Nanobody design against a rhodanese domain-containing protein

The site on this rhodanese domain-containing protein is crowded with aspartates and glutamates, interspersed with prolines, a few arginines and some exposed hydrophobic side chains. Covering a carboxylate strips away its water, so a binder has to supply polar partners in return while still fitting the nonpolar patches in between. All structures and binding outcomes here come from computation, with no experimental measurement behind them.

Target sequence: MIRAGLAALMLMAGPVAAQGVAEPEGYRGEPYRAPVPETLAGAVVVDAMAAHVLWQGGEVAFVDVLPRAPKPANLPAGTIWREKPRLSIPGAVWLPNTGYERIAPETEAYLRDGLAEVTGGDPGHPVLFFCLEDCWMSWNAAKRALEMGYTEVYWFPDGTDGWDFEDYPLEKVEARAGEPGT

Starting nanobody (VHH): QVQLQESGGGLVQAGGSLRLSCTTSGLTFSIFSLSWFRQAPGEEREFVGAIRLKTGKTDYADSVKGRFTISRDNAKNTFYLQMNSLKTEDTAVYYCAARAFIRGLDFERRVYWGQGTQVTVSS

Backbone model:
Amino acid sequence: MIRAGLAALMLMAGPVAAQGVAEPEGYRGEPYRAPVPETLAGAVVVDAMAAHVLWQGGEVAFVDVLPRAPKPANLPAGTIWREKPRLSIPGAVWLPNTGYERIAPETEAYLRDGLAEVTGGDPGHPVLFFCLEDCWMSWNAAKRALEMGYTEVYWFPDGTDGWDFEDYPLEKVEARAGEPGT
Amino acid sequence: QVQLQESGGGLVQAGGSLRLSCTTSGLTFSIFSLSWFRQAPGEEREFVGAIRLKTGKTDYADSVKGRFTISRDNAKNTFYLQMNSLKTEDTAVYYCAARAFIRGLDFERRVYWGQGTQVTVSS
């Protein structure tokens, strides 16, 4: 069936020169809070409603990869600095800092061990990666999982921002034990 | 059709303040967030901050947290970026963006961009 409506495409899209971000060949570097692609080759991309259906099914491992917030450099001496609690998708396992472009061997092991735990060591077990809207950490971590041989990888690009927009529940999460350099 | 137009850019000394405005029209879709991004010459566009329209919650990049504030005036179809304690590193073209979800048979994400406004912070 031929779509002869080139004008219809023009009307639908509008003047959006920066609408698509290309997938890099490798992993994304700085800046990590930036527009993300619409795709991740080898993964299934989901919005919040689709992620919620997967979550209700109870079989998909939800993996939060939001990085640790940096400590402010200019705190007065004697100030006790606390990170804000991470409010995440209930049941998610939080593996912070595993979505950087380059990660140390101990951070790679942390991701590998965390994924093995939530999948029971089965590379066919479904996993879903997320962080925030406009957050490359989840793209990178999902790509790493694909490179590790996981075969059912979901990427949820809007992360907890999209989840919260739909009024789906959030709960406090602590990072999985064994986080390097803490 | 969706249109976003930034204004309020200009030259300001380090330590100063500037308020950017983004006037919106034609937002007839379910709009998820209104955001500010910036791009310095030779660099990639980076996230500055966002306001989620349903809840009013805001989020900021770590580099601007505590110095920049997003607000909106629904009566004027305008949202703002208040920039305080400006640094030379804040020099960039600032863009506003609207992110919409179009629900239907297929998932589709759309981002609508303004044309940008220059902010220059001199030492």

Residues are numbered sequentially along each chain, without an antibody numbering scheme. Each mutant is built on and compared with the baseline, meaning the best design so far, which is initially the starting nanobody. In the starting model, the binder's CDR loops face the acidic residues, while its framework residues Phe37, Phe47 and Trp113 lie against the target loop from Arg33 to Pro35.

1. Arg52→Lys/Arg99→Ala/Arg110→Tyr is predicted to destabilize the complex severely. In the baseline, binder Arg52 forms a salt bridge with target Asp161, binder Arg99 bridges to target Glu133 and Asp134, and binder Arg110 has no steady partner. The mutant cannot be placed reliably on the target. Losing the charge at 99 is a plausible cause, though the three edits are not separated.

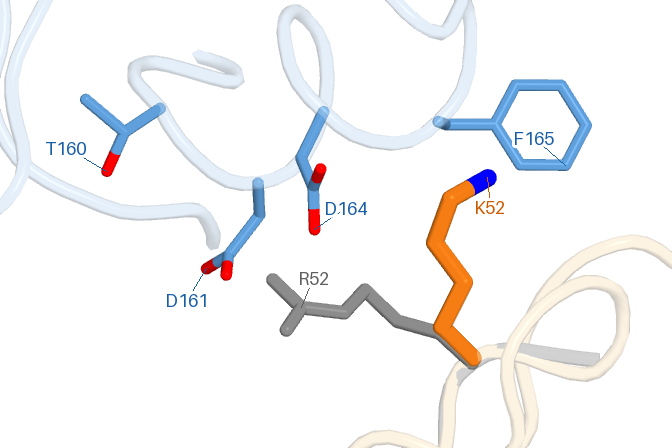
Arg52→Lys, overlaid on the baseline pose near target Asp161, Asp164 and Phe165, with the old side chain gray, the new one orange and target residues blue. In every panel, a dashed line is a polar contact in that particular model; the text follows the consensus of the predictions, so the two can differ.

2. With Arg99→Tyr alone, predicted binding is far weaker. No dependable pose emerges, so the tyrosine's contacts are unknown. It can hydrogen-bond but cannot offset the charge of target Glu133 and Asp134, which suggests that this CDR3 position needs a cation.

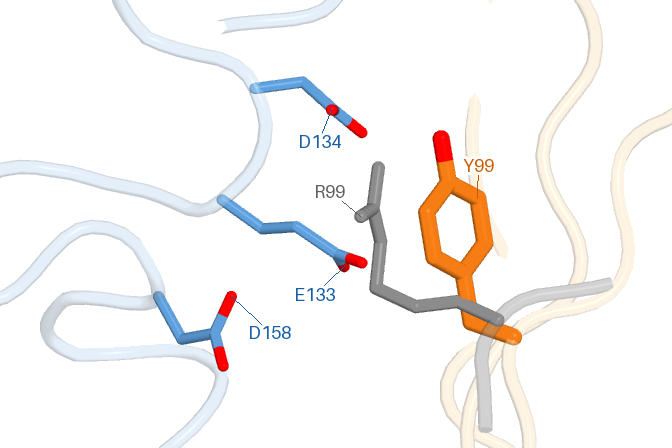
Arg99→Tyr, overlaid on the baseline pose beside target Glu133, Asp134 and Asp158.

3. Predicted affinity falls with Arg109→Tyr. The CDR3 arginine rests on target Pro157 and pairs with Asp158. The tyrosine instead hydrogen-bonds to target Arg33 and Asp161 and lies against the latter, with the nanobody in a different pose. These new contacts apparently do not repay the loss of the original arrangement.

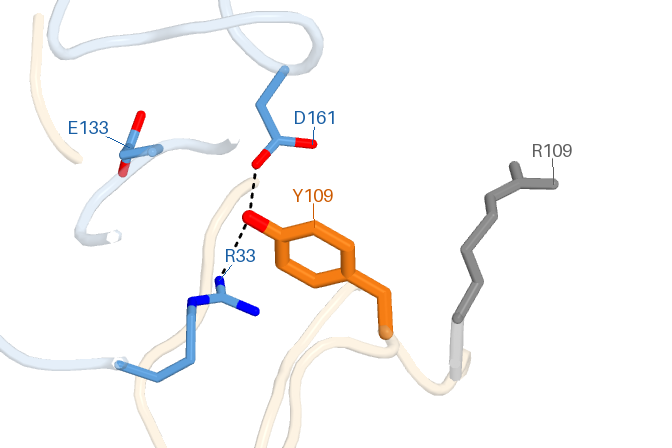
Arg109→Tyr near target Arg33, Glu133 and Asp161, with the baseline binder laid onto the mutant's pose.

4. Phe32→Met/Arg52→Lys/Asp106→Ser is predicted to stabilize the complex and becomes the baseline. In CDR1, Met32 keeps the phenylalanine's contacts with target Glu133 and Phe165 but gives up Asp161 and Gly162. In CDR2, Lys52 retains the salt bridge to target Asp161 and adds one to Glu133. Position 106 has no steady partner before or after, although removing an acid may help near so negative a surface. Elsewhere, binder Phe107 reaches target Val45, and binder Arg99 stops packing against target Glu133. No single edit can take the credit, but lysine at 52 is evidently tolerated.

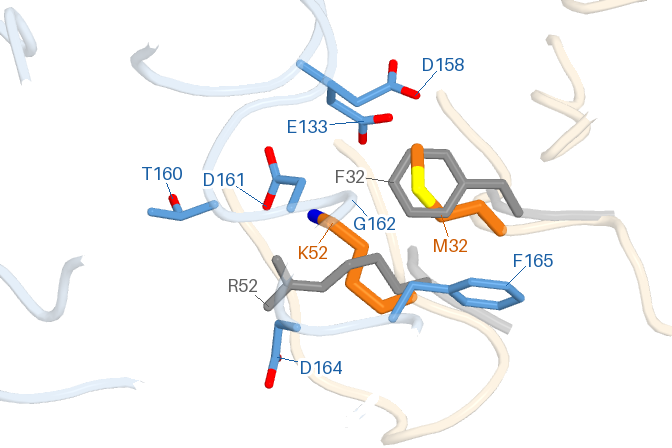
Phe32→Met/Arg52→Lys with target Glu133, Asp161, Gly162 and Phe165.

5. Arg103→Tyr makes predicted binding much weaker. The CDR3 arginine lies against target Met49, whereas the tyrosine sits on target Ala34 and Pro35 in a shifted pose. Binder Phe37 loses target Ala34, and binder Lys54 loses both its packing on target Phe165 and its hydrogen bond to that residue's backbone. The arginine may help hold the whole nanobody in register.

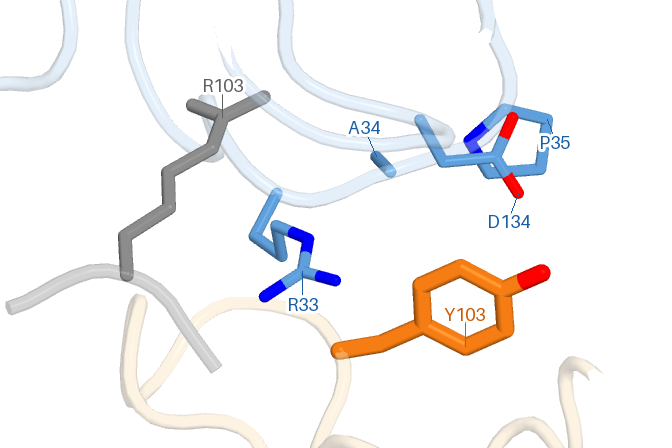
Arg103→Tyr near target Ala34 and Pro35, with the baseline binder laid onto the mutant's pose.

6. With Ser30→Asp, predicted affinity rises, and the edit is carried forward. Both side chains at this CDR1 position merely graze target Phe165. Binder Phe101 gains a contact with target Asp47, but the local contacts do not explain why an added acid helps.

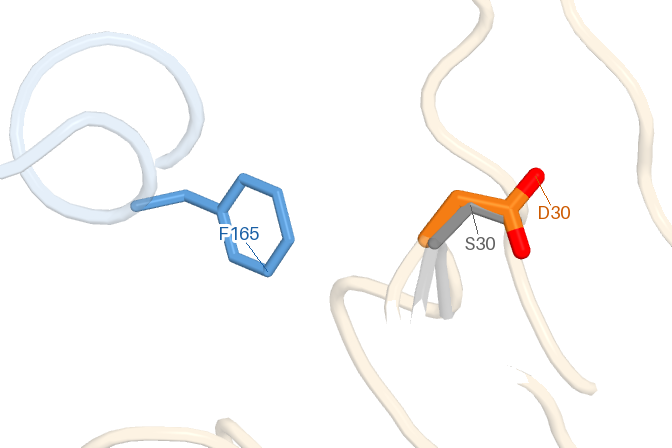
Ser30→Asp beside target Phe165.

7. Phe29→Leu/Ser33→Ala/Arg103→Asn/Gly104→Gln is predicted to destabilize the complex greatly. In the baseline, binder Ser33 hydrogen-bonds to target Glu133, and binder Arg103 both touches target Met49 and pairs with Glu166. Binder Phe29 and Gly104 only brush the target. The mutant has no reliable pose, and the missing hydroxyl and charge are the likeliest reasons.

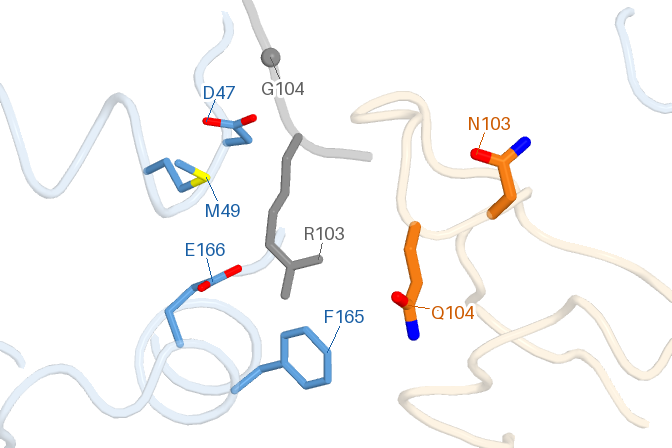
Arg103→Asn/Gly104→Gln, overlaid on the baseline pose near target Asp47, Met49 and Glu166.

8. For Glu108→Arg, predicted affinity falls sharply. The CDR3 glutamate has no steady partner, and the arginine only skims target Val16 and Glu38. Meanwhile, neighboring binder Phe107 comes away from target Val46, Asp47 and Pro157. Reversing the charge looks attractive on an acidic target, but here it seems to disturb the loop without earning a salt bridge.

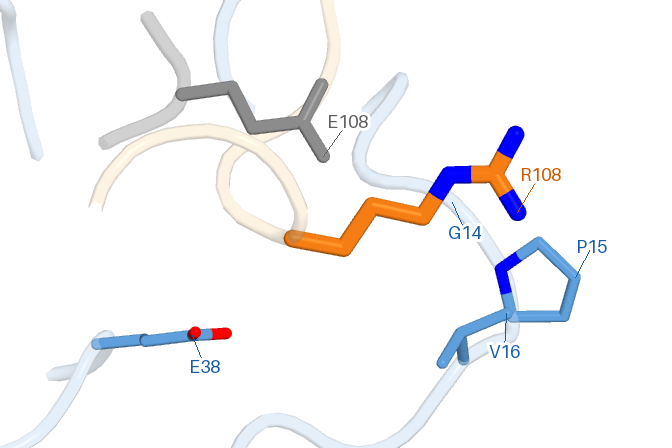
Glu108→Arg near target Val16 and Glu38, with the baseline binder laid onto the mutant's pose.

9. Met32→Arg/Ser33→Arg/Phe101→Lys gives far weaker predicted binding. Binder Arg32 keeps target Phe165 but loses Glu133. The binder's new Arg33 bridges to target Glu133 and Asp161, yet also comes close to the target's own Arg33, a like charge. Binder Lys101 trades the ring's packing on target Asp47, Ala48, Phe165 and Glu166 for a salt bridge to Glu166. As the pose shifts, binder Lys52 exchanges target Glu133 for Asp164, binder Arg99 gains target Asp158, and binder Lys54 lets go of target Phe165. The extra ion pairs apparently cannot make up for the poorer fit.

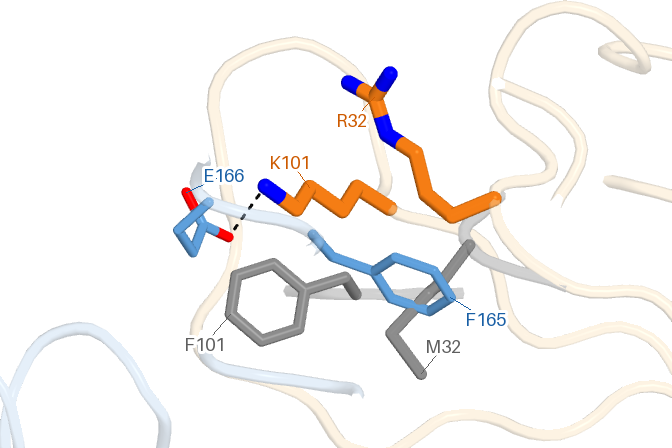
Met32→Arg/Phe101→Lys near target Phe165 and Glu166, with the baseline binder laid onto the mutant's pose.

10. Lys52→Ile/Thr55→Asp/Gly104→Asp brings a large fall in predicted affinity. No trustworthy pose is found. Isoleucine cannot reproduce the lysine's salt bridges to target Glu133 and Asp161. Binder Thr55 has no steady contact, but Gly104 sits at the edge of target Asp47, where a new carboxylate could be repelled.

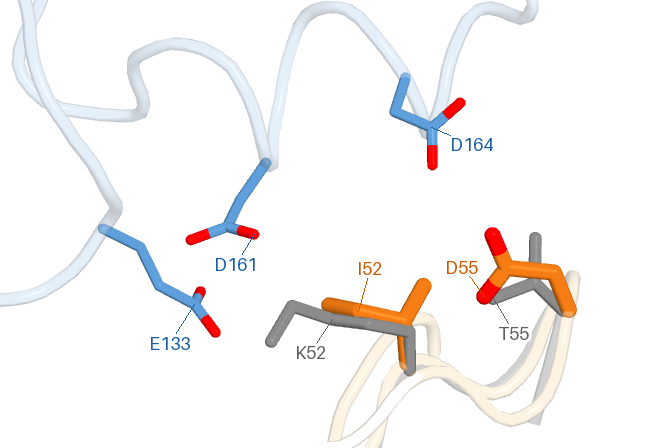
Lys52→Ile/Thr55→Asp, overlaid on the baseline pose near target Glu133, Asp161 and Asp164.

11. The CDR2 mutant Ala50→Arg/Lys54→His/Asp59→Ile is predicted to destabilize the complex heavily. In the baseline, binder Lys54 holds target Phe165 and pairs with Asp167, binder Asp59 pairs with target Arg33, and binder Ala50 just reaches target Glu133. The mutant's placement is too uncertain to interpret. A mostly neutral histidine and a nonpolar isoleucine would forfeit the salt bridges, and arginine may be too bulky at 50.

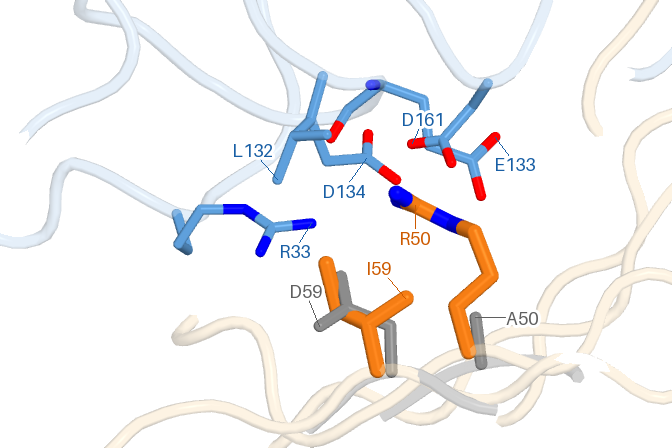
Ala50→Arg/Asp59→Ile, overlaid on the baseline pose near target Arg33, Glu133 and Asp161.

12. With Met32→Leu/Ser33→Tyr/Phe101→Lys/Ile102→Tyr, predicted binding is much weaker. Binder Leu32 keeps only target Phe165, and binder Tyr33 presses on target Glu133 and Asp161 without the serine's hydrogen bond. Binder Lys101 again swaps broad packing for a salt bridge to target Glu166. Binder Tyr102 covers target Val45 to Asp47, where isoleucine only grazed Asp47. Binder Lys52 switches from target Glu133 to Asp164, and binder Arg103 leaves target Met49. As in mutant 9, a large residue at 33 may crowd Lys52, although the two mutants also share Lys101.

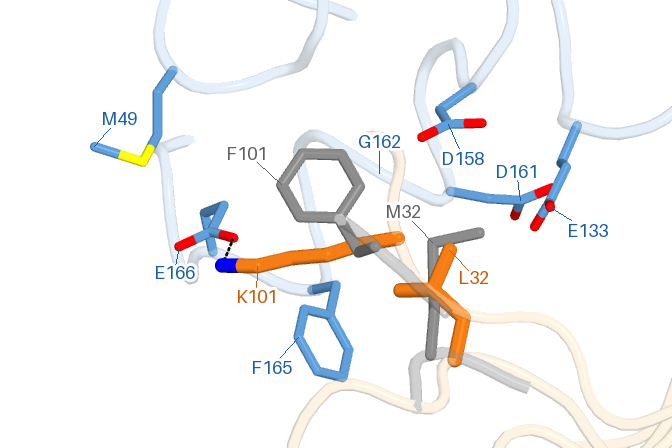
Met32→Leu/Phe101→Lys with target Glu133, Phe165 and Glu166.

13. Predicted affinity falls steeply with Thr55→Phe/Gly104→Phe/Phe107→His. Neither new phenylalanine finds a steady partner. Binder Phe107 lies across target Val45, Val46, Asp47 and Pro157, and the more polar histidine keeps none of these contacts. Binder Phe101 also loses target Ala48, and binder Arg109 loses target Pro157, suggesting that CDR3 loosens.

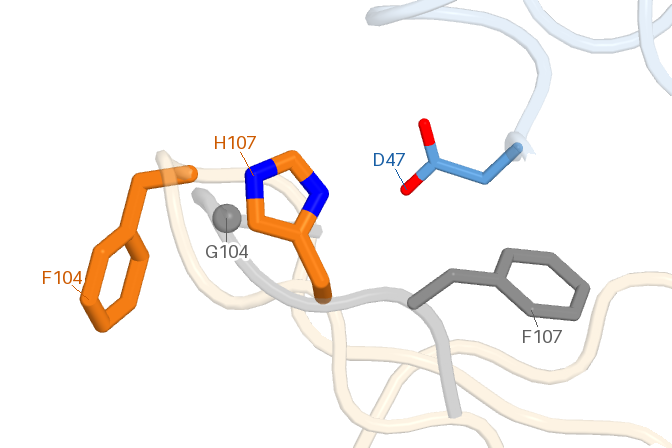
Gly104→Phe/Phe107→His near target Asp47, with the baseline binder laid onto the mutant's pose.

14. Phe107→Lys by itself weakens predicted binding. The lysine abandons the ring's largely nonpolar patch and finds no steady partner. Binder Phe101 loses target Asp47 and binder Arg103 loses target Met49, while binder Arg99 regains packing on target Glu133. In this version of CDR3, the ring at 107 appears to support its neighbors.

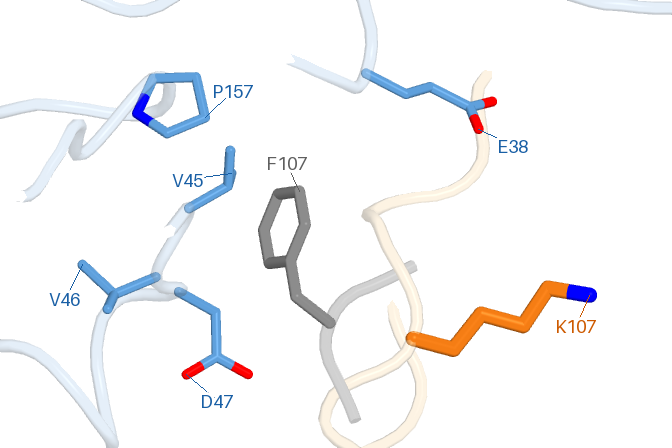
Phe107→Lys beside target Val45, Val46, Asp47 and Pro157.

15. Asp30→Arg/Arg99→Gln/Arg103→Gly is predicted to destabilize the complex severely. The model offers no credible pose. The edits remove the cations that pair with target Glu133, Asp134 and Glu166, and an arginine at 30, a position that scarcely reaches target Phe165, is probably too peripheral to compensate.

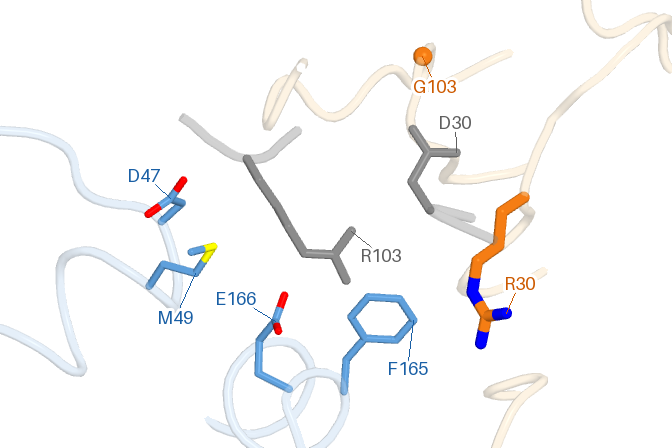
Asp30→Arg/Arg103→Gly, overlaid on the baseline pose near target Met49, Phe165 and Glu166.

16. With Phe101→Pro/Phe107→Lys/Glu108→Arg, predicted binding is stronger, and this mutant becomes the baseline. Of the ring's contacts, binder Pro101 keeps only target Phe165. Binder Lys107 brushes target Glu38, Arg108 has no steady partner, and binder Arg103 and Arg109 lose their packing on target Met49 and Pro157, respectively. However, binder Ile102 now settles on target Asp47 and Pro157 and makes a backbone hydrogen bond with Asp158. The edits at 107 and 108 each lower predicted affinity alone, so context matters. Proline may reshape CDR3 so that Ile102 takes over from Phe107, but it is never tested separately.

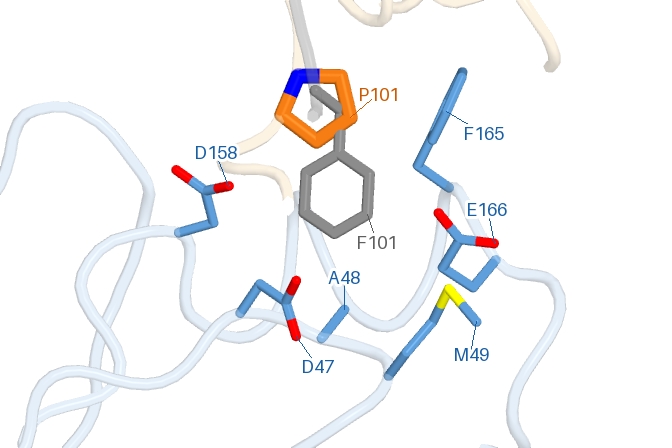
Phe101→Pro with target Asp47, Ala48, Phe165 and Glu166.

17. Phe29→Leu/Ile31→Thr/Arg99→Lys/Ile102→Arg raises predicted affinity, and all four edits are kept. Binder positions 29 and 31 still only skim target Phe165. Binder Lys99 preserves the salt bridge to target Asp134 but loses Glu133. Binder Arg102 gives up target Asp47, keeps the packing on Pro157 and Asp158 and the backbone hydrogen bond, and adds salt bridges to target Glu38 and Asp158. Binder Arg110 also pairs with target Glu38. Arginine plausibly suits 102 because its aliphatic stem still packs while its charged tip reaches the acids, though the gain belongs to the edits together.

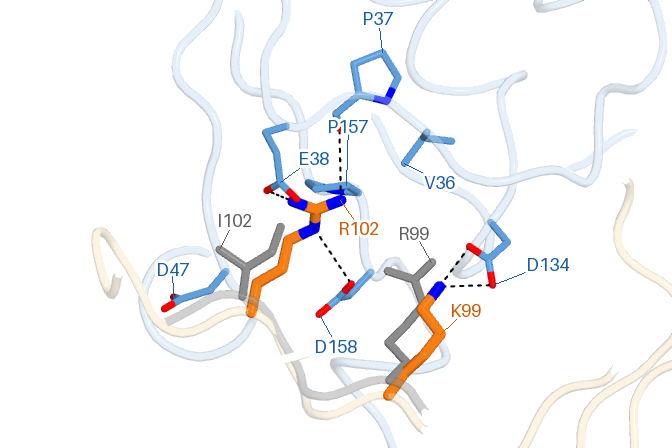
Arg99→Lys/Ile102→Arg with target Glu38, Asp134, Pro157 and Asp158.

Mutant 17 is the best design overall, combining the edits of mutants 4, 6, 16 and 17. Its predicted binding is far stronger than that of the starting nanobody, and its interface is modelled with confidence.

Final sequence: QVQLQESGGGLVQAGGSLRLSCTTSGLTLDTMSLSWFRQAPGEEREFVGAIKLKTGKTDYADSVKGRFTISRDNAKNTFYLQMNSLKTEDTAVYYCAAKAPRRGLSKRRRVYWGQGTQVTVSS

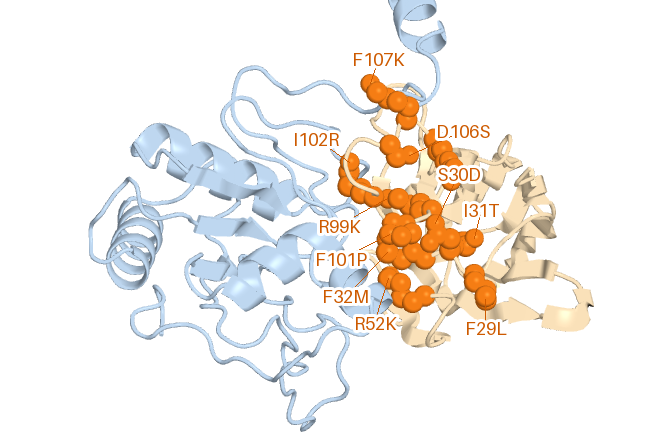
The final complex, with the target pale blue, the binder pale orange and side chains that differ from the start shown as orange spheres.

For this target, the predictions favor positive side chains that each reach a particular acid. Binder position 99 takes arginine or lysine for target Asp134, and position 52 takes either for target Asp161. Binder Lys54 serves target Asp167 and Phe165, binder Arg103 serves target Glu166, and binder Arg102 spans target Glu38 and Asp158, joined at Glu38 by binder Arg110.

Around these charges, the favored design keeps a small hydroxyl at binder position 33 for target Glu133, and nonpolar Met32 and Pro101 against target Phe165. Its framework aromatics Phe37, Phe47 and Trp113 cover the target's Arg33 to Pro35 loop, while binder Glu44 and Asp59 meet target Arg28 and Arg33, respectively.

The predictions argue against neutral residues at binder position 99 and against replacing Arg103. They also disfavor neutralizing 52 or 54, enlarging 33 or 104, and placing lysine at 101, although that evidence comes only from combined edits. The ring at 107 appears dispensable only when another residue, such as 102, covers target Pro157. Positive charge is best avoided where it finds no partner and costs packing that nothing else replaces.